# Substitutions in a nanobody against a RelE/ParE family toxin

Target, a type II toxin-antitoxin system RelE/ParE family toxin: MPRHKDVVFVGSALRDLRAFPEDARRAAGFQLDLLQQGEQPYDCRSVKTIGPGVFEIRIHEDSGAFRVFYVVRRPAVIYVLHAVRKTTRKTEARDIELARARYQEAGSRHD

Starting nanobody: QLQLQESGPGLVKPSETLSLTCTVSGGSVNSRGGYWGWIRQPPGKGLEWIGHIYYNGRTYYNPSLENRVTISVDTSKNQFSLKLSSVTAADTAVYYCARKEFLSPTVTHRGQGTLVTVSS

This is the structural model for those sequences.
Amino acid sequence: MPRHKDVVFVGSALRDLRAFPEDARRAAGFQLDLLQQGEQPYDCRSVKTIGPGVFEIRIHEDSGAFRVFYVVRRPAVIYVLHAVRKTTRKTEARDIELARARYQEAGSRHD
Amino acid sequence: QLQLQESGPGLVKPSETLSLTCTVSGGSVNSRGGYWGWIRQPPGKGLEWIGHIYYNGRTYYNPSLENRVTISVDTSKNQFSLKLSSVTAADTAVYYCARKEFLSPTVTHRGQGTLVTVSS
Repeated sequence: MPRHKDVVFVGSALRDLRAFPEDARRAAGFQLDLLQQGEQPYDCRSVKTIGPGVFEIRIHEDSGAFRVFYVVRRPAVIYVLHAVRKTTRKTEARDIELARARYQEAGSRHD
Repeated sequence: QLQLQESGPGLVKPSETLSLTCTVSGGSVNSRGGYWGWIRQPPGKGLEWIGHIYYNGRTYYNPSLENRVTISVDTSKNQFSLKLSSVTAADTAVYYCARKEFLSPTVTHRGQGTLVTVSS
């Protein structure tokens, strides 16, 4: 029986992720699948400004730079909070606030 | 439409290597959007994951089998394969090859399965 953590996409996160260019979408999908296997993504970092345990997957492809924000909750559910293409530093604050709102939404469920 | 078909010997002697091939049609074995895997069902038991291989060649194997398992890809034939060494009667099962697409919650395609019997 394969050992897979469940993935829950909060709000429009799945739609936004599916709208990535093909190379970025495949990279994001692979990194999320690694998480489901209990592995770490290739390039991720903690984002404490969103909340405890929140990480971002950092994706760089020919099509651009992208971020996928997530948190893992017990009993092993991955909540994907936000998926975004990086354009400028100005859009980063808006993305952090959206991810934080969705983090709070995911936290209202018992782990 | 993507289709998967298992092939290989239905009878394997104990201590030998079980070797199965999965032929992919309606798609490419090099497709980067998912992984290719093997599962089995021993008689009267549930499904058991054997392992899978990603587009970049990385493999994951069931820890209980990992020292006996090799999964590989043959791009020239659009196939991927399973080798399970040093088999015993406990390895008798219906073997399935499978495809999981990323961002899908479950296995997206599975072959019909092939019975492999290890004669004691």

The site centred on a helical stretch of the toxin from Arg25 to Gln37, which presented the tiny Gly29, the aromatic Phe30 and the acidic Asp33. Around it lay the toxin's Leu17 and Arg18 and its loop residues Met1, Pro2, Glu39 and Tyr42. Both chains are numbered sequentially, without an antibody numbering scheme.

Each round made one substitution in the template, the best nanobody up to that point. All structures and outcomes were predicted by computer, and none was tested by experiment.

## Round 1: Tyr54→Arg

Tyr54→Arg, in the second binding loop (CDR2), was predicted to be very harmful. The tyrosine had rested against the toxin's Phe30 and hydrogen-bonded to its Asp33, whereas the variant could not be placed reliably. Arginine can pair with aspartate, but that apparently could not make up for the lost ring.

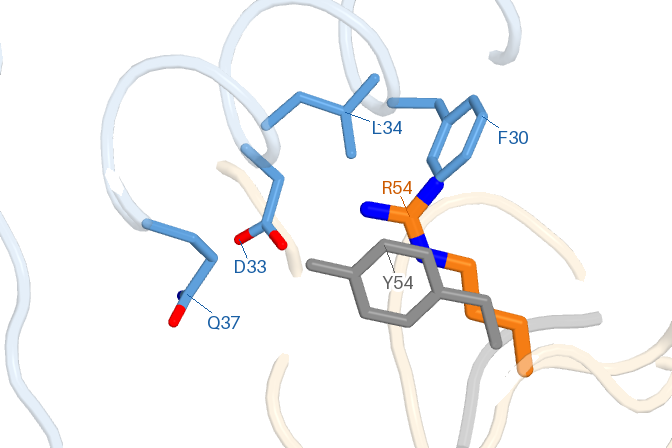
Tyr54→Arg overlaid on the template's pose, with the old side chain gray, the new one orange, and toxin Phe30 and Asp33 blue. Each close-up shows one of several predicted models, with close polar atoms joined by dashes; some don't hold up in repeat predictions, and the text doesn't count them.

## Round 2: Phe102→Gly

In CDR3, Phe102→Gly gave a far poorer predicted binder. The ring had covered toxin Gly29, Phe30 and Asp33, and no dependable binding mode emerged without it. A glycine such as the toxin's Gly29 leaves room on a helix surface, which the ring probably filled.

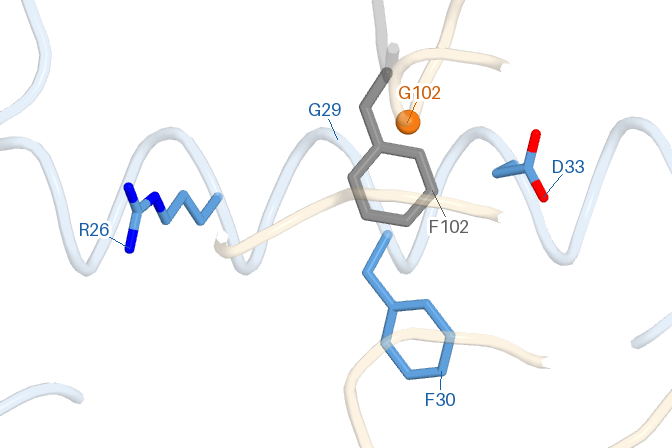
Phe102→Gly overlaid on the template's pose, beside toxin Gly29, Phe30 and Asp33.

## Round 3: Tyr60→Asn

The CDR2 substitution Tyr60→Asn was predicted to be helpful and entered the template. Tyrosine had lain against toxin Leu34 and Glu39, while asparagine instead hydrogen-bonded to toxin Gln37. A compact, neutral amide may have suited this polar edge of the site better than a bulky ring.

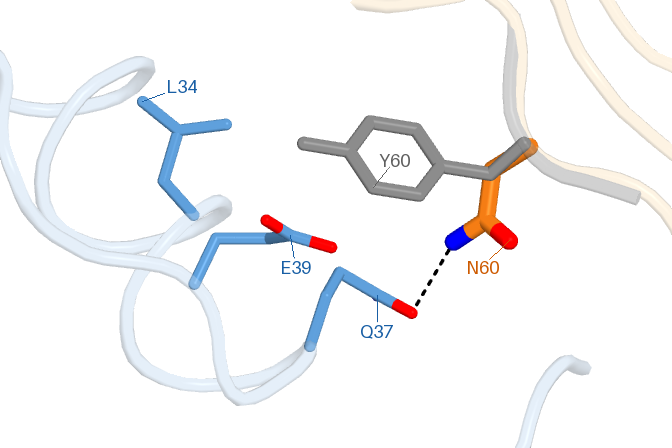
Tyr60→Asn with toxin Leu34, Gln37 and Glu39.

## Round 4: Tyr54→Ala

With Tyr54→Ala, the nanobody became a much poorer predicted binder. The template's tyrosine touched toxin Phe30 and Asp33 and hydrogen-bonded to the latter. Alanine's methyl group offers little surface and no hydrogen bond, which may explain why the variant's position was uncertain.

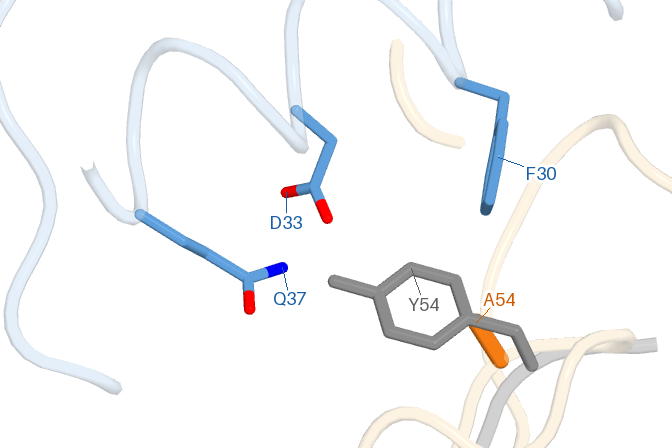
Tyr54→Ala facing toxin Phe30, Asp33 and Gln37.

## Round 5: Phe102→Met

Phe102→Met was predicted to be strongly harmful. The ring's contacts with toxin Gly29, Phe30 and Asp33 gave way to an ill-defined complex. Methionine is hydrophobic but flexible, so the flat, rigid shape of phenylalanine seemed to matter too.

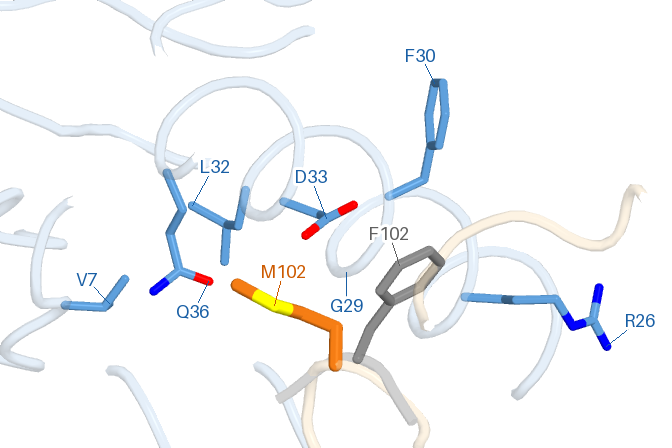
Phe102→Met against toxin Gly29, Phe30 and Asp33.

## Round 6: Tyr54→Arg

Repeated on the template carrying Asn60, Tyr54→Arg again made a far poorer predicted binder. No credible arrangement replaced the tyrosine's fit against toxin Phe30 and Asp33, suggesting that the change elsewhere in CDR2 had not relaxed the demands on this position.

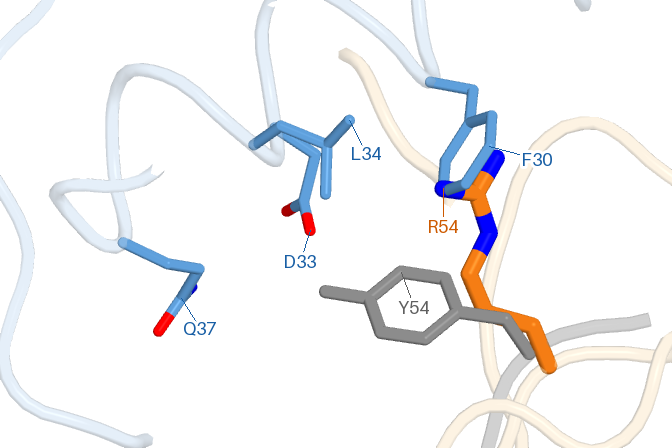
Tyr54→Arg superimposed on the template's pose, near toxin Phe30, Asp33 and Leu34.

## Round 7: Tyr35→Ile

In CDR1, Tyr35→Ile was predicted to be very harmful. Tyrosine had pressed against toxin Asp33, and the variant had no clear placement. The shorter, branched isoleucine probably could not reach as far, and it has no polar group to offer an acidic neighbour.

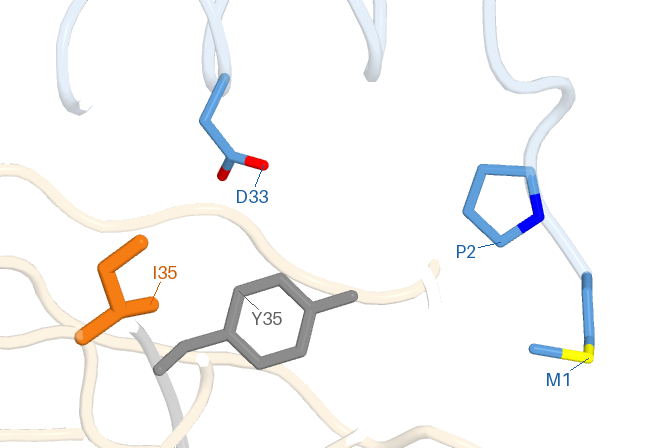
Tyr35→Ile with toxin Met1, Pro2 and Asp33.

## Round 8: Asn56→Tyr

Asn56→Tyr, in CDR2, produced a much poorer predicted binder. Asparagine had hydrogen-bonded to toxin Tyr42, but with tyrosine the complex could not be modelled with confidence. Tyrosine's hydroxyl sits much farther from the backbone, perhaps too far to make the same bond.

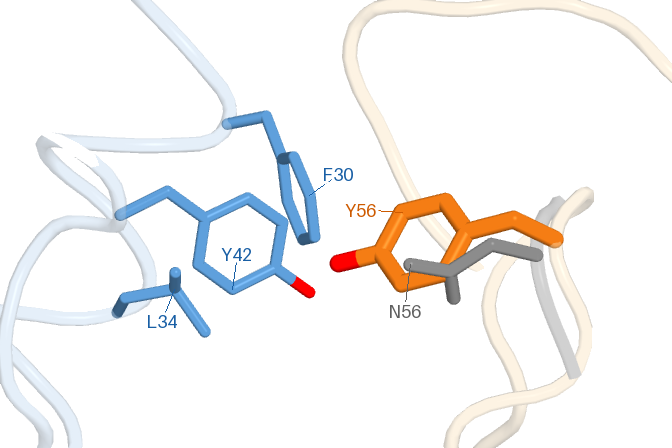
Asn56→Tyr overlaid on the template's pose, beside toxin Phe30, Leu34 and Tyr42.

## Round 9: Arg58→Lys

Arg58→Lys, also in CDR2, gave a better predicted binder and was carried forward. Both side chains lay against toxin Leu34 and formed a salt bridge with toxin Glu39, and the nanobody's Asn60 lost its hydrogen bond to toxin Gln37. These contacts did not explain the gain.

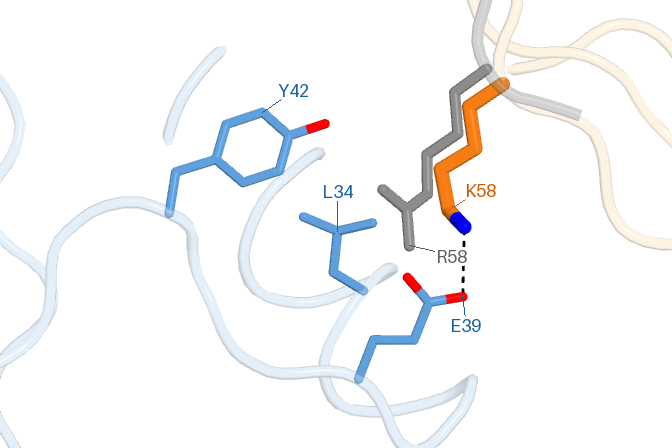
Arg58→Lys among toxin Leu34, Glu39 and Tyr42.

## Round 10: Asn56→Phe

Asn56→Phe was predicted to be highly harmful. The position traded its hydrogen bond to toxin Tyr42 for contact with toxin Phe30. The nanobody's Asn60 regained its bond to toxin Gln37, but its Tyr55 and Lys58 lost their packing against toxin Phe30 and Leu34, respectively. The added ring seemed to crowd out its neighbours.

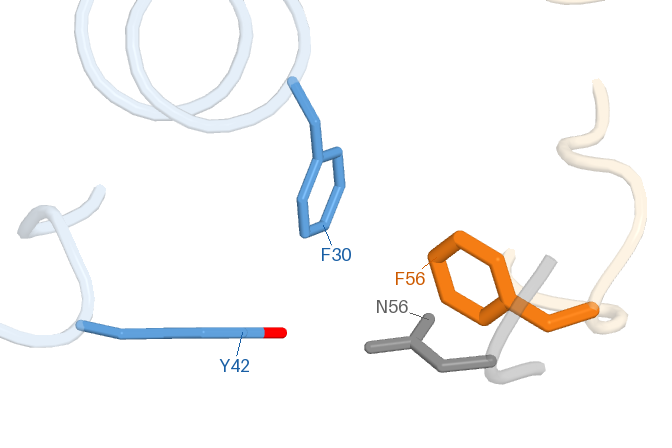
Asn56→Phe with toxin Phe30 and Tyr42.

## Round 11: Tyr54→Arg

With Lys58 now in the template, Tyr54→Arg still yielded a far poorer predicted binder. Removing the ring beside toxin Phe30 and the hydroxyl available to toxin Asp33 once more left the binding mode unresolved.

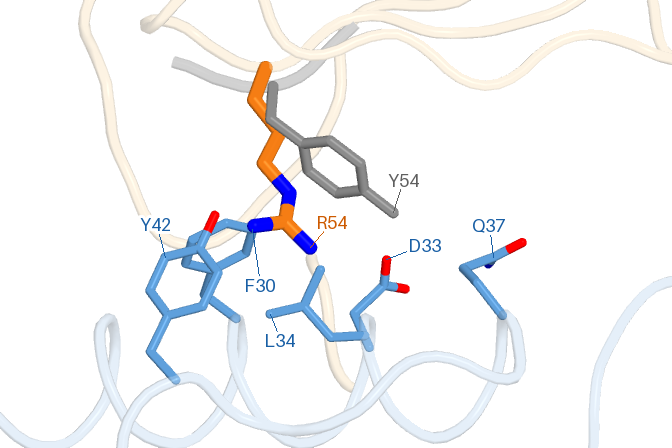
Tyr54→Arg laid over the template's pose, near toxin Phe30, Asp33 and Tyr42.

## Round 12: Tyr55→Phe

Tyr55→Phe, in CDR2, was predicted to be helpful, and the variant became the template. Either ring leaned on toxin Phe30, so the contacts showed no cause for the difference. Possibly the hydroxyl had been a liability beside a nonpolar partner.

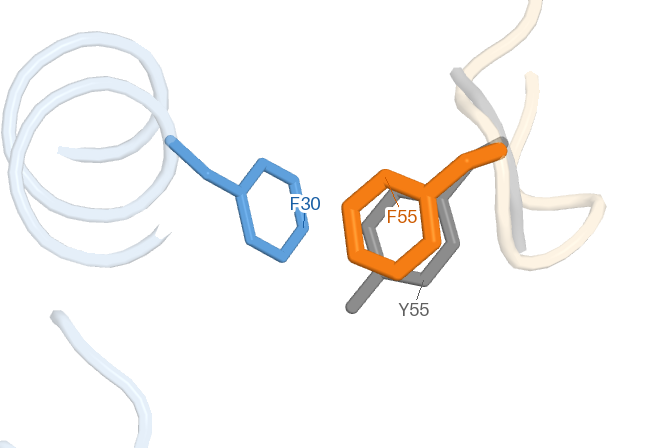
Tyr55→Phe next to toxin Phe30.

## Round 13: Leu103→Gln

The CDR3 substitution Leu103→Gln made a much poorer predicted binder. Leucine had nestled against toxin Leu17 and Gly29, with a backbone hydrogen bond to toxin Arg18. The variant had no trustworthy fit, plausibly because a polar amide is costly to bury in a nonpolar patch.

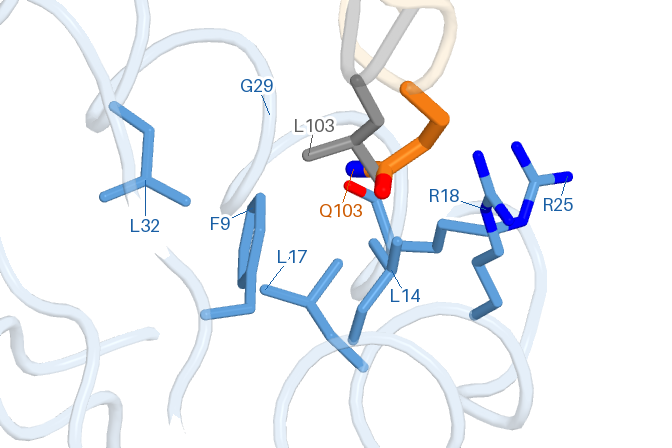
Leu103→Gln overlaid on the template's pose, among toxin Leu17, Arg18 and Gly29.

## Round 14: Phe55→Met

Phe55→Met was predicted to be very harmful. Phenylalanine, like tyrosine before it, had met toxin Phe30, whereas methionine left the nanobody's placement in doubt. The comparison suggested a preference for contact between aromatic rings.

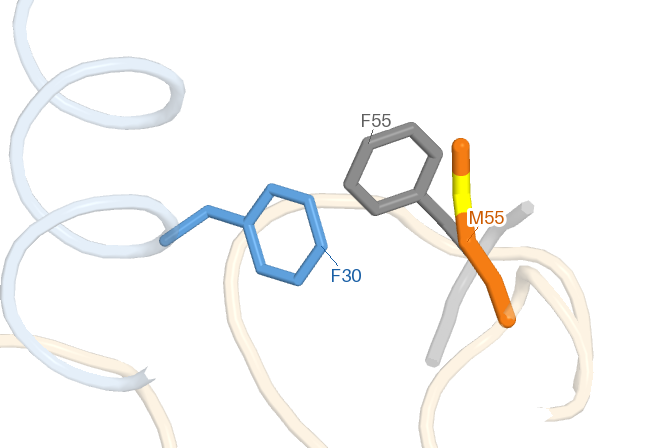
Phe55→Met beside toxin Phe30.

## Round 15: Asn60→Asp

Asn60→Asp resulted in a poorer predicted binder and was not kept. By this stage the asparagine only grazed toxin Gln37 and Glu39. Aspartate, nearly identical in shape, put a negative charge close to that glutamate, making repulsion the likely cause.

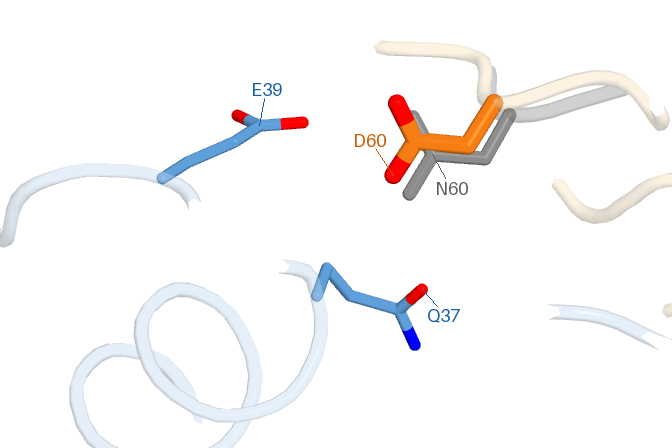
Asn60→Asp near toxin Gln37 and Glu39.

## Round 16: Asn56→Pro

The Asn56→Pro variant was a far poorer predicted binder. It lacked the amide that had bonded to toxin Tyr42, and no convincing complex was found. Proline also restricts the backbone and may have distorted CDR2.

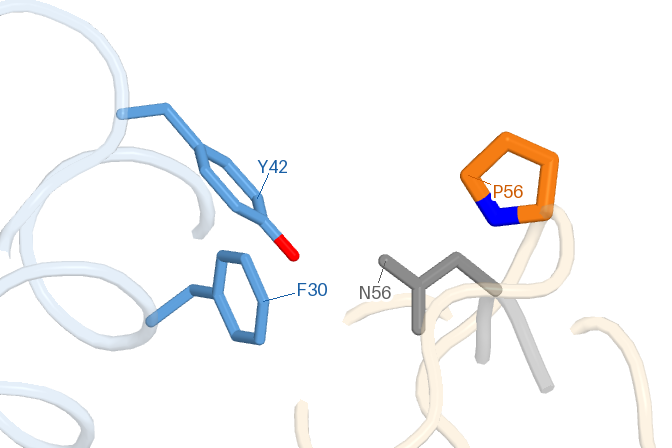
Asn56→Pro with toxin Phe30 and Tyr42.

## Round 17: Tyr35→Ile

Tried on the updated template, Tyr35→Ile was again predicted to be strongly harmful. Without the ring against toxin Asp33, the nanobody's orientation was uncertain, and the intervening CDR2 substitutions evidently did not compensate.

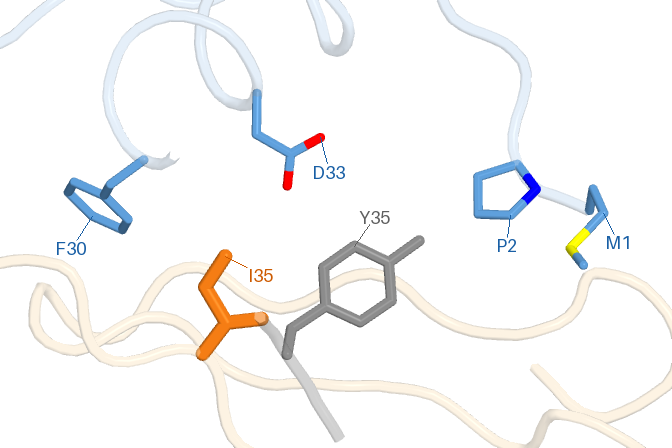
Tyr35→Ile amid toxin Met1, Pro2, Phe30 and Asp33.

## Round 18: Phe102→Lys

Phe102→Lys led to a much poorer predicted binder. No reliable interface succeeded the ring's packing across toxin Gly29, Phe30 and Asp33. Despite a charge complementary to the aspartate, lysine probably lacked the necessary flat surface, as had glycine and methionine.

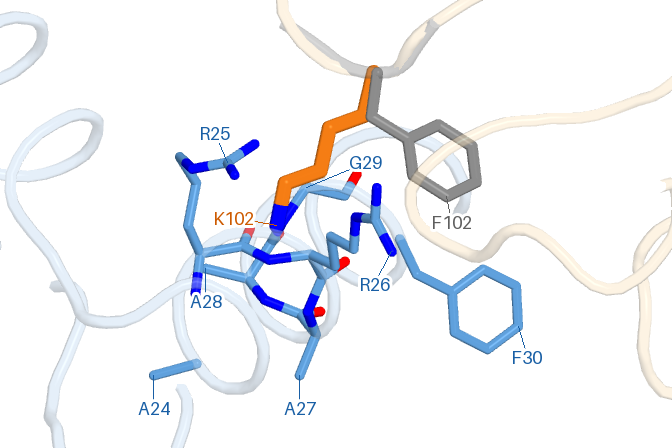
Phe102→Lys superimposed on the template's pose, by toxin Arg25, Arg26, Gly29 and Phe30.

## Round 19: Tyr54→Arg

Made next to Phe55, Tyr54→Arg was once more predicted to be very harmful. The tyrosine had retained its packing against toxin Phe30 and Asp33 and its bond to the latter, while the variant could not be positioned with confidence. Together with the alanine result, this suggested a need for the ring, its hydroxyl or both.

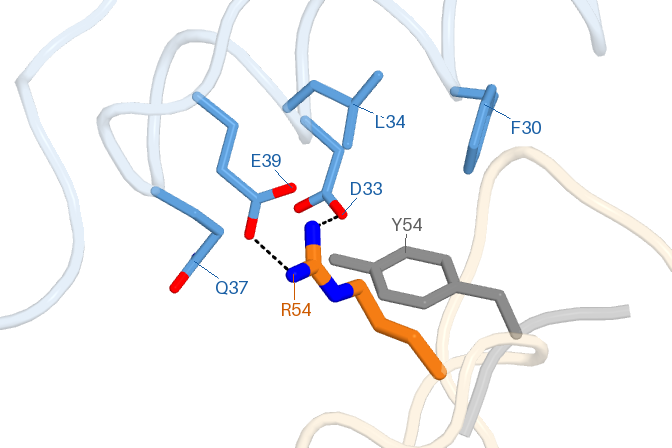
Tyr54→Arg with toxin Phe30, Asp33, Leu34 and Gln37.

## Tyr55→Phe, Arg58→Lys and Tyr60→Asn together

The best design overall: QLQLQESGPGLVKPSETLSLTCTVSGGSVNSRGGYWGWIRQPPGKGLEWIGHIYFNGKTNYNPSLENRVTISVDTSKNQFSLKLSSVTAADTAVYYCARKEFLSPTVTHRGQGTLVTVSS

With these three CDR2 substitutions, it was a far better predicted binder than the starting nanobody, and its interface was modelled with confidence.

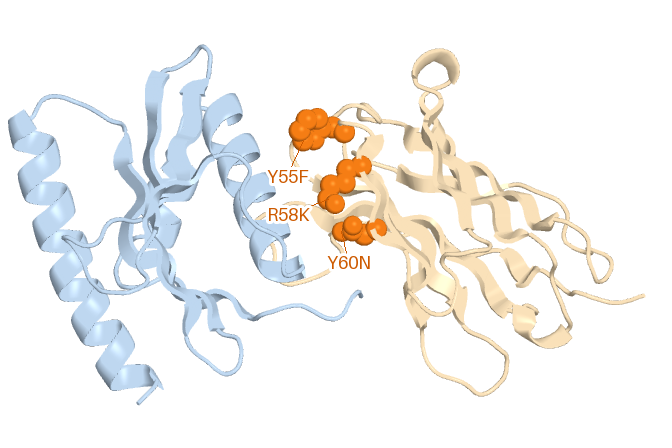
The final complex, with the toxin pale blue, the nanobody pale orange, and its substituted Phe55, Lys58 and Asn60 side chains as orange spheres.

## What this toxin wants from a binder

The predictions favored aromatic side chains against the toxin's central helix. The nanobody's Tyr35 met toxin Asp33, its Phe55 met toxin Phe30, and its Tyr54 and Phe102 touched both, with Tyr54 adding a hydrogen bond. Its Phe102 and nonpolar Leu103 covered toxin Gly29. The nanobody's Trp49, Lys100 and Val107 contacted the toxin's N-terminus, but their importance went untested.

Toward the edge of the site, the predictions favored a small amide at nanobody position 56 to bond with toxin Tyr42, lysine at 58 opposite toxin Glu39, and a compact, neutral residue at 60. They weighed against replacing the central rings with small, aliphatic or charged side chains, making position 103 polar, putting an aromatic ring or proline at 56, and bringing a negative charge close to the toxin's Glu39.